The target, 4a-hydroxytetrahydrobiopterin dehydratase from Actinocrinis sp.: MAERAPLDHRTVEHLLGSLEGWTREGDTIRRVYQADDFPGAIHLVNVVAVLAEQARHHPDIDIRWRTLTFTLSTHDAGDKVTMADIRLAEQINDAISTQPAAR

The starting antibody Fv, numbered sequentially along each chain: VH: QVQLQQSGPELVKPGVSVKISCKASGYTLKLSRIYWVKQRPGQGLEWIGWINAHLGTLKYNEKFKGKATLTADTSSSTASMQLSSLTSEDSAVYFCARRYKGSMAYWGQGTSVTVSS VL: DIVLTQSPASLAVSLGQRATISCRASESYSPIFFIVINWYQQKPGQPPKLLIYRDPNLASGIPARFSGSGSRTDFTLTINPVEADDVATYYCQQYSYQPITFGSGTKLEIK

In silico complex, binder last:
Amino acid sequence: MAERAPLDHRTVEHLLGSLEGWTREGDTIRRVYQADDFPGAIHLVNVVAVLAEQARHHPDIDIRWRTLTFTLSTHDAGDKVTMADIRLAEQINDAISTQPAAR
Amino acid sequence: QVQLQQSGPELVKPGVSVKISCKASGYTLKLSRIYWVKQRPGQGLEWIGWINAHLGTLKYNEKFKGKATLTADTSSSTASMQLSSLTSEDSAVYFCARRYKGSMAYWGQGTSVTVSS
Amino acid sequence: DIVLTQSPASLAVSLGQRATISCRASESYSPIFFIVINWYQQKPGQPPKLLIYRDPNLASGIPARFSGSGSRTDFTLTINPVEADDVATYYCQQYSYQPITFGSGTKLEIK
């Protein structure tokens, strides 16, 4: 089901139209998210960790206080974006939507 | 203003299949996730699955795998659900709904399916 | 599956009084548990109507006499004051964990 074939940049840009907050950064896709506080940021990281383990596909996660940066690409596809990255990005967006509403 | 128009009621015999359509107007289907929900007469709500036509992604409630098949056509702004091998347990009203901030904010009017022998 | 148990199953409330509807979620799969609740109103022959999204946010066009509160596994919809137009069945819904599930429903009547 999940396809690990590399996607060209045009296809990635097209798919990003349905991925709120994600941008293409070279051969990766990336989303920055600011939580309400540090415990909230850590909570989201733990939720994403479970999703990543279930998908057997993992983002790079940069944690700077309450600001998270998720970066996705597929190593065994030449460090390019694949549908595995797109599917996990959609799941990360679902996880973000489970966070408390912004104040 | 988003509107979802569903196809009309279905009266069918057991063992056949039926296809329910859900057409979006005032907004493009390709930018949103469409949910499908079942409601048996006088009973509560049960999630069937969702589809995002633009991403080509979908998810089924395990209870409905093999029963329901979700498809979507972005050019016609139409999502569809096929119900196969119908039994009396499939008699219900079926709703489509559009995602809004993790919720089902815009609902179709519902499609009644009655399976009678 | 996350089971949402609503209580009461039905209630009758005088016009102008407060109605309180409870929704309790079953156990979490995760050591860090977080449930987000939506609330819907449904009148006979109609589709559900969104009241509260990502509790406690009020949906567009919904009067402020509807409010949501709660945390972790225990959530409450409050209608205060109750008006005649509020006769309906109310459902909570979670989407934090797959499958998406709805509460058992609570019928509100005017006595």

The site is mostly helical. Heavy-chain H54 and L55 cover the target's stretch from H14 to L19, while heavy-chain R33 forms salt bridges with its acidic E90 and D94. Light-chain loops meet target H43 and the segment from S97 to P100, where a helix gives way to the tail. Every structure here is generated by a model, and every effect on binding is predicted from those structures rather than measured. Each variant is built on and compared with the reference, the best design so far.

Q: What happens with light-chain F to I at position 34, in CDR-L1?

A: The change is predicted to impair binding. The F34 ring lies against target H43 and P100, and with isoleucine the complex cannot be modelled reliably. A branched side chain may be a poor substitute for a flat ring in this setting. The starting design remains the reference.

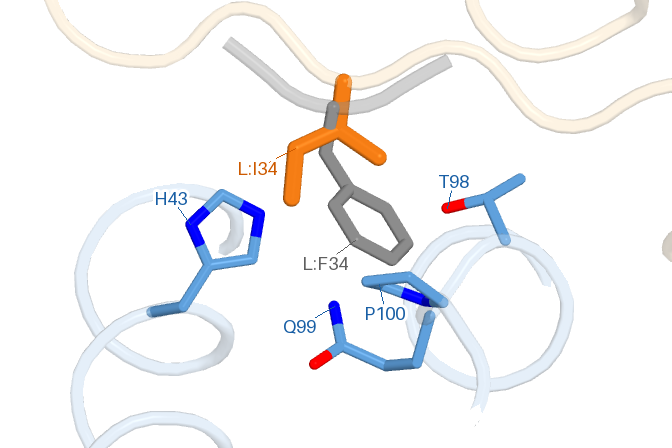
Light-chain F to I at position 34, with the old side chain gray, the new one orange, and target H43, T98, Q99 and P100 blue. These views use one predicted model apiece and draw its polar contacts as dashes; a bond that most other predictions lack is treated as absent in the text.

Q: What about light-chain F to G at position 34?

A: This variant scores far below the reference and has no dependable pose. Glycine removes the side chain that touches target H43 and P100 and makes the backbone more flexible, and either effect could contribute.

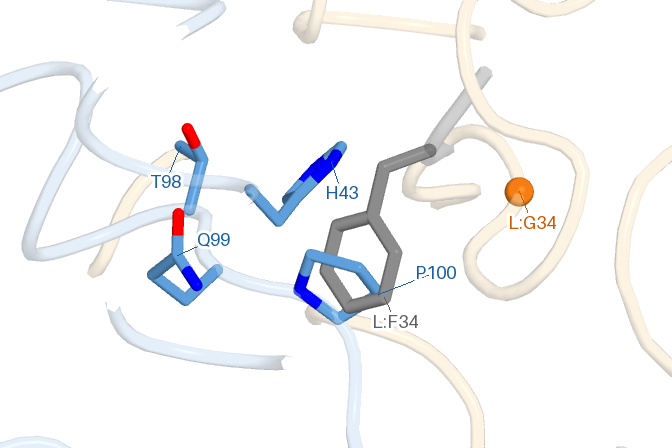
Light-chain F to G at position 34, near target H43 and P100.

Q: How does the design fare with heavy-chain H to I at position 54, light-chain V to T at position 36 and light-chain P to R at position 56?

A: Together they are predicted to boost binding greatly, and all three enter the reference. In CDR-H2, I54 gives up histidine's hydrogen bonds to target H14 and S18 but still rests on S18, which now bonds to heavy-chain N52. In CDR-L1, T36 keeps valine's shape and adds a hydroxyl, bonding to the backbone of target T98 while touching T98 and P100. In CDR-L2, R56 reaches target R103, whereas proline has no lasting contact, although this brings like charges close. The new bonds and packing plausibly outweigh the costs, but no single change can take the credit.

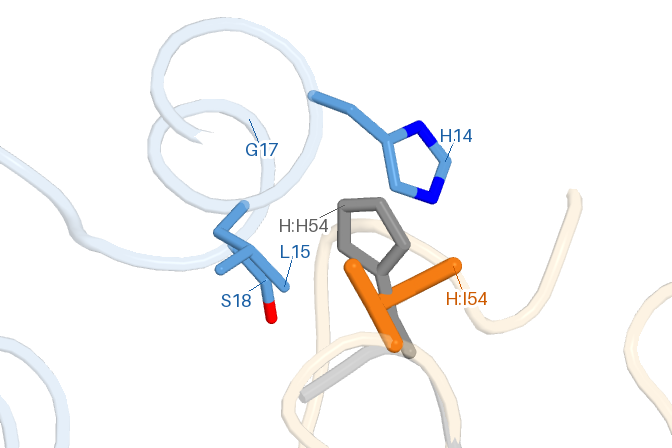
Heavy-chain H to I at position 54, with target H14, L15, G17 and S18.

Q: What follows from heavy-chain R to Y at position 99, with light-chain F to T at position 34 and D to E at position 55?

A: The set is predicted to diminish binding. In CDR-H3, Y99 keeps a hydrogen bond to target S97 but loses arginine's salt bridge to D94. Light-chain T34 bonds to target H43 and lets go of P100. Light-chain E55 pairs with target R103, where aspartate only grazes A101. These gains apparently fail to repay the losses.

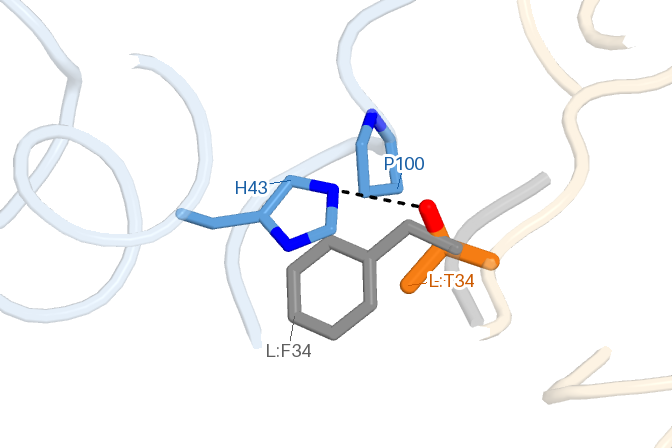
Light-chain F to T at position 34, beside target H43 and P100.

Q: What comes of heavy-chain R to L at position 33 and W to H at position 50, plus light-chain Y to W at position 95?

A: They are predicted to be severely damaging, and no reliable complex emerges. In the reference, heavy-chain R33 pairs with target E90 and D94, heavy-chain W50 leans on E90, and light-chain Y95 lies against target T98. Leucine cannot form salt bridges, which makes it a suspect, though the other changes may share the blame.

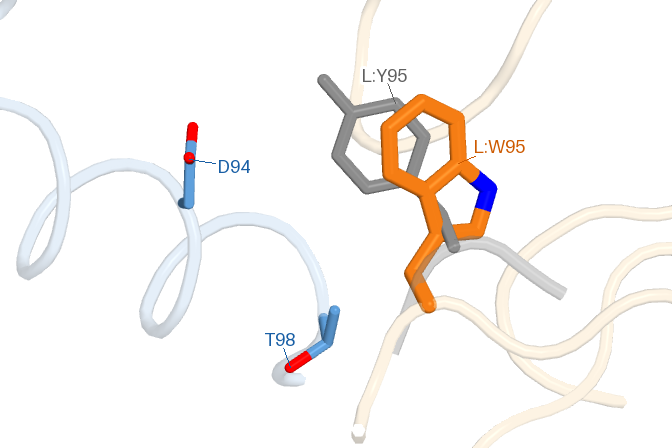
Light-chain Y to W at position 95, with target D94 and T98.

Q: Where does a variant land with heavy-chain K to R at position 30, N to D at position 52 and G to D at position 102?

A: It scores far below the reference, and its placement is uncertain. Beforehand, K30 has no persistent contact, N52 bonds to target S18, and G102 brushes target S97. Adding acids near a surface that carries E90 and D94 may cause repulsion.

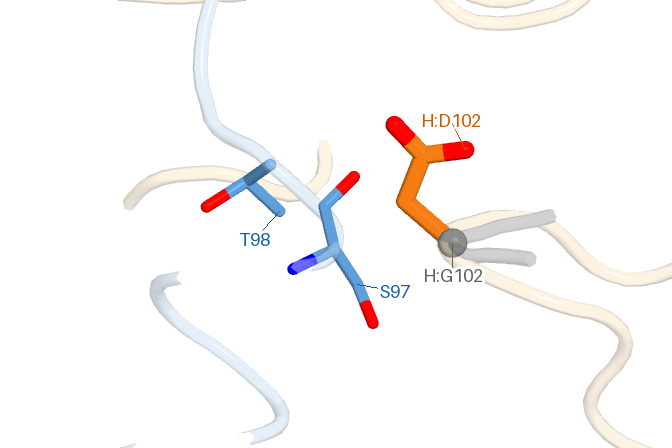
Heavy-chain G to D at position 102, near target S97 and T98.

Q: And heavy-chain G to A at position 102, in CDR-H3, on its own?

A: One added methyl group is predicted to impair binding sharply. Alanine presses on target S97, which glycine only skims, and the antibody shifts. Light-chain F33 gains contact with target V50, but heavy-chain N52 and R99 lose their bonds to target S18 and S97, and heavy-chain T57 loses its packing against E90. There seems to be little room for a side chain here.

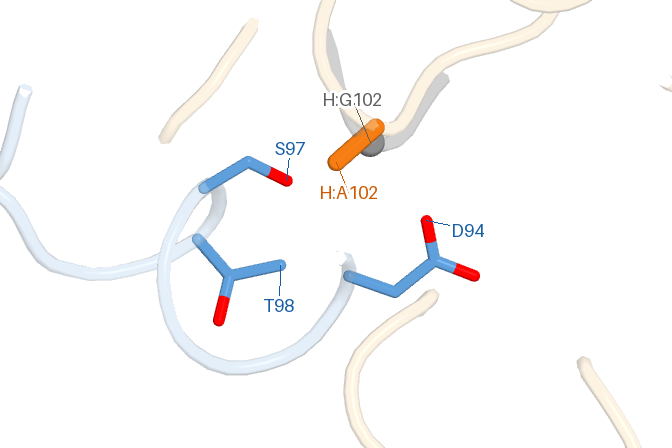
Heavy-chain G to A at position 102, with the old binder laid onto the new pose beside target D94, S97 and T98.

Q: What is the effect of heavy-chain I to M at position 34 with light-chain Y to K at position 95?

A: The pair is predicted to be advantageous and is carried forward. Heavy-chain position 34, in CDR-H1, has no stable target contact either way. In CDR-L3, tyrosine's packing against target T98 gives way to lysine's faint touch on S97 and T98, and heavy-chain R99 loses its bond to S97. The contacts do not explain the gain.

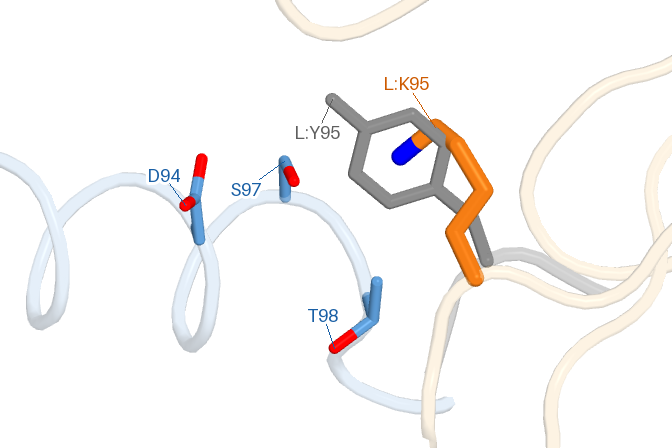
Light-chain Y to K at position 95, near target D94, S97 and T98.

Q: On this reference, what does light-chain F to I at position 34 do?

A: Now it is predicted to improve binding, and the variant becomes the reference. I34 holds target H43 and P100 as the ring does, while light-chain I32, R54 and R56 gain packing against target V50, T98 and R103, respectively. The same change scores below the starting design when made there, so its value depends on the rest of the antibody. Perhaps the intervening changes let a smaller hydrophobic residue bring the light-chain loops closer to the target.

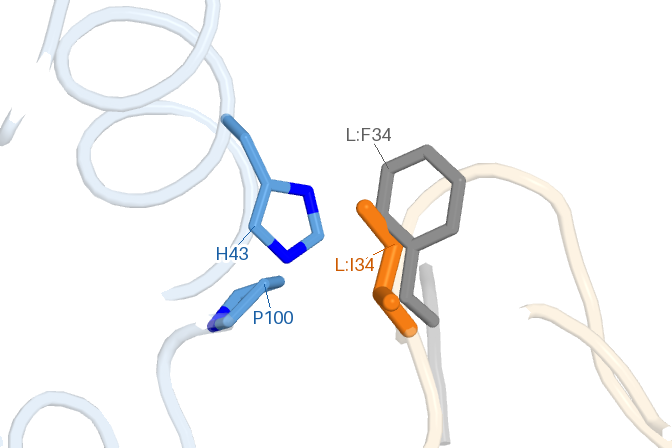
Light-chain F to I at position 34, with target H43 and P100.

Q: How about heavy-chain N to L at position 52 and G to E at position 102, with light-chain R to V at position 56?

A: This combination is predicted to diminish binding greatly. L52 cannot keep asparagine's bond to target S18 and lies against E90 instead, E102 presses on target S97, and the shorter V56 loses target R103. The antibody moves: heavy-chain L31 picks up target S18 and L19, while heavy-chain I54 leaves H14 and S18. Crowding at position 102 may again contribute.

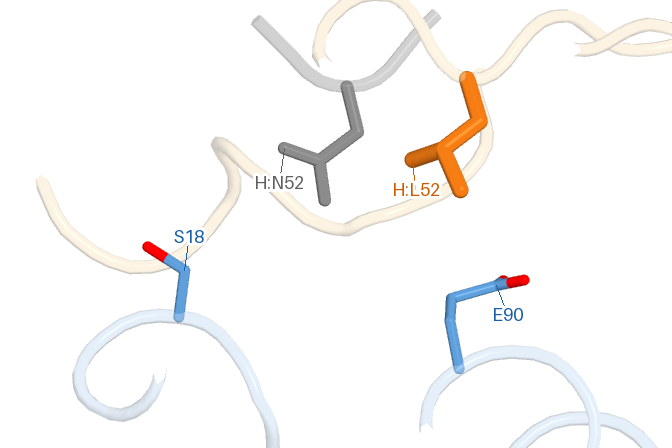
Heavy-chain N to L at position 52, near target S18 and E90.

Q: What happens with heavy-chain R to K at position 33, in CDR-H1?

A: Although it preserves the charge, the change is predicted to be highly damaging. Lysine still forms salt bridges with target E90 and D94. Elsewhere, heavy-chain N52 and L55 gain contacts with target E90 and I86, while target S97 loses the packing from light-chain R54 and the hydrogen bond from light-chain K95 that it has in the reference. Arginine's longer reach and broad tip may position the whole antibody better, though the contacts only partly explain so large a drop.

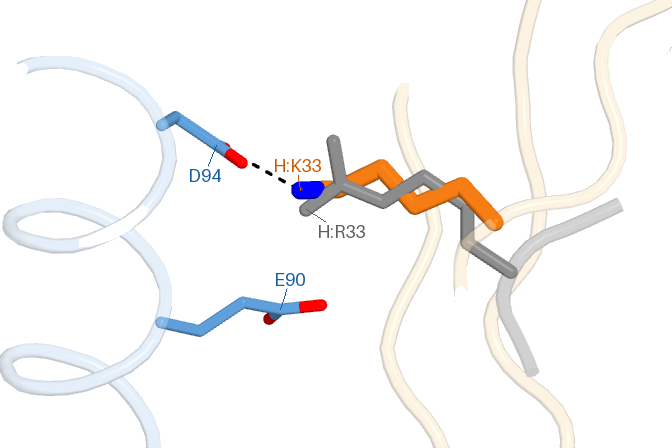
Heavy-chain R to K at position 33, with target E90 and D94.

Q: How does light-chain S to D at position 96, in CDR-L3, compare?

A: It scores far below the reference, with no trustworthy model of the complex. Serine only grazes target T98, so lost contact explains little. A larger, charged group may be hard to accommodate there.

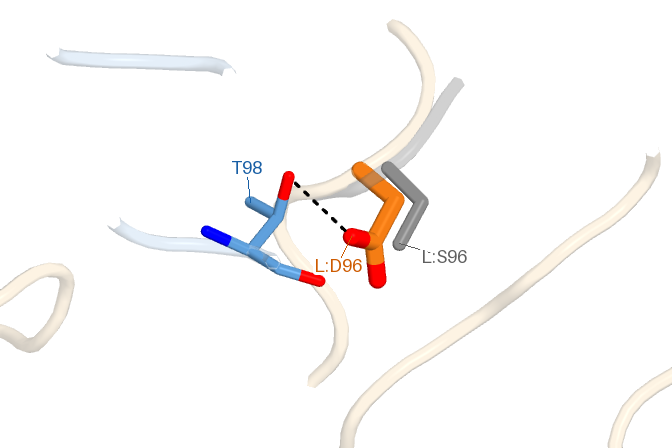
Light-chain S to D at position 96, beside target T98.

Q: What results from heavy-chain N to S at position 52, R to Y at position 99 and G to N at position 102?

A: These changes are predicted to impair binding severely, and the pose is unresolved. They shorten the residue that bonds to target S18, remove a charge paired with D94, and add bulk beside S97. Any of these could matter.

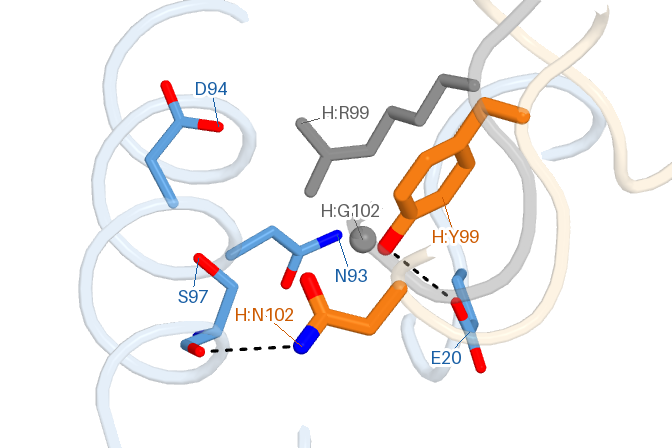
Heavy-chain R to Y at position 99 and G to N at position 102, with target E20, N93, D94 and S97.

Q: What does heavy-chain N to T at position 52 do by itself?

A: It is predicted to diminish binding. Threonine bonds to target E90 in place of S18, and heavy-chain I54 and L55 also lose S18. Heavy-chain W50 leaves E90, while heavy-chain L31 gains target G17. Asparagine appears to help seat CDR-H2 in a way that polarity alone does not.

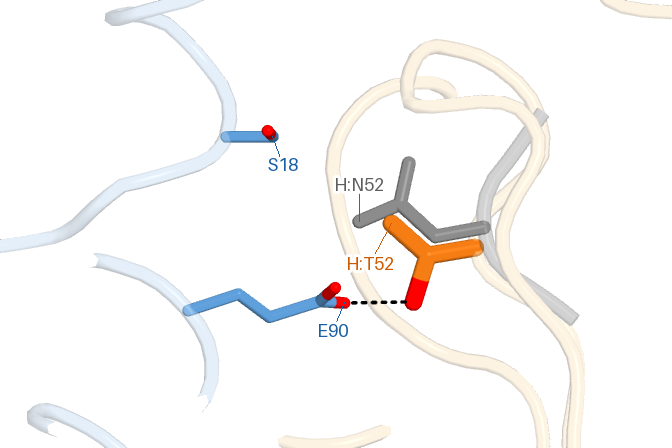
Heavy-chain N to T at position 52, with target S18 and E90.

Q: In the same loop, what about heavy-chain L to Y at position 55?

A: The variant scores far below the reference. Leucine nestles among target L15, S18, L19 and E90. Tyrosine reaches target I86 and makes hydrogen bonds involving L15 and R87, but the antibody shifts, and heavy-chain W50, N52 and I54 lose contacts with target E90, S18 and H14. The ring is probably too large for the space leucine fills.

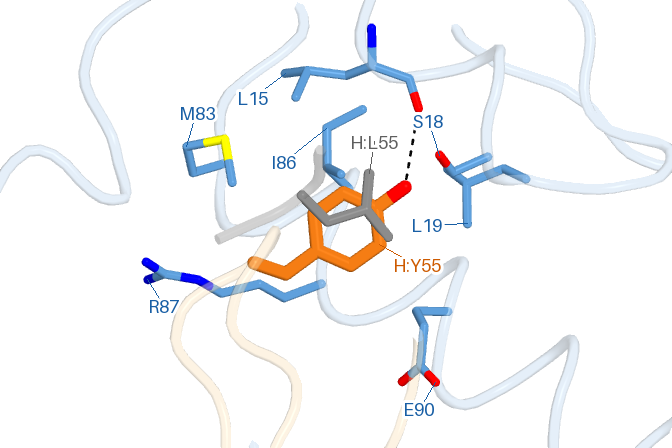
Heavy-chain L to Y at position 55, among target L15, S18, L19, I86, R87 and E90.

Q: What follows from heavy-chain G to N at position 102 and S to N at position 103, with light-chain T to V at position 36?

A: The set is predicted to be damaging. Light-chain V36 still touches target T98 and P100 but lacks the hydroxyl that bonds to the T98 backbone. Heavy-chain N102 settles against target S97, which loses light-chain R54 and K95, while heavy-chain position 103 stays without a regular partner. Both the missing bond and the rearrangement around S97 are plausible causes.

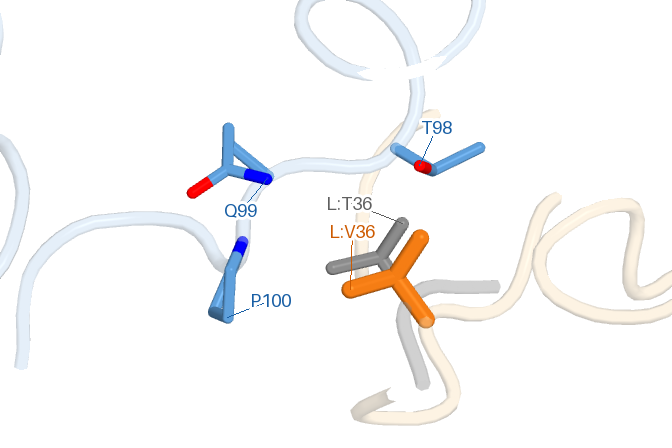
Light-chain T to V at position 36, near target T98, Q99 and P100.

Q: How does the design fare with heavy-chain K to N at position 30 and light-chain I to S at position 34?

A: The pair is predicted to diminish binding steeply. Heavy-chain N30 gains only a glancing contact with target G17 and S18. Light-chain S34 keeps target H43 but loses P100, and its neighbors I32 and F33 lose a bond to target H43 and packing against V47. A small polar residue likely supports this loop poorly, though its effect is not isolated here.

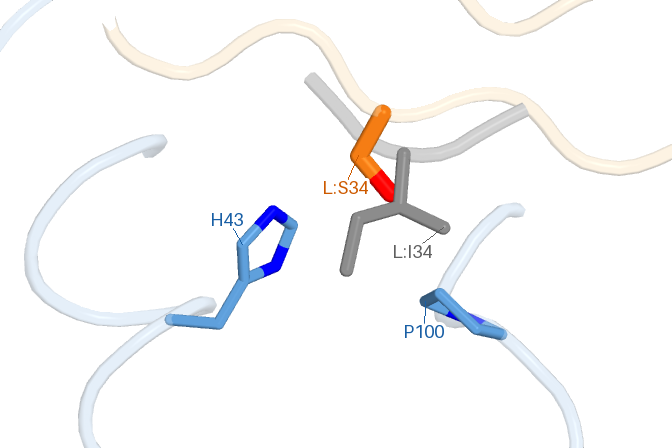
Light-chain I to S at position 34, with target H43 and P100.

The best design overall carries heavy-chain I54 and M34 with light-chain I34, T36, R56 and K95. It scores far above the start, and its interface is modelled with confidence.

Its sequence: VH: QVQLQQSGPELVKPGVSVKISCKASGYTLKLSRMYWVKQRPGQGLEWIGWINAILGTLKYNEKFKGKATLTADTSSSTASMQLSSLTSEDSAVYFCARRYKGSMAYWGQGTSVTVSS VL: DIVLTQSPASLAVSLGQRATISCRASESYSPIFIITINWYQQKPGQPPKLLIYRDRNLASGIPARFSGSGSRTDFTLTINPVEADDVATYYCQQKSYQPITFGSGTKLEIK

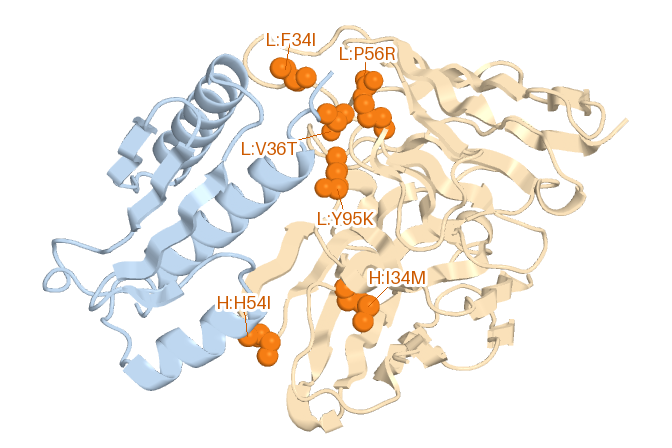
The whole final complex, with the target pale blue, the antibody pale orange, and side chains that differ from the start as orange spheres.

On the heavy-chain side, the predictions favor arginines facing target E90 and D94: R33 most clearly, since even lysine falls short, and R99 on evidence from combined changes. Around target S18, they favor heavy-chain N52 for its hydrogen bond and the aliphatic L55 for packing, with I54 alongside as part of a successful combination. Heavy-chain position 102 does best as glycine.

On the light-chain side, they favor a hydrophobic residue at position 34 spanning target H43 and P100, with isoleucine preferred only in the later background. Light-chain T36, bonding to the backbone of target T98, and R56 and K95, near target R103 and S97, are supported only as members of groups. The predictions argue against a bulky ring at heavy-chain 55, added bulk at heavy-chain 102, an acid at light-chain 96, and a tiny or polar residue at light-chain 34.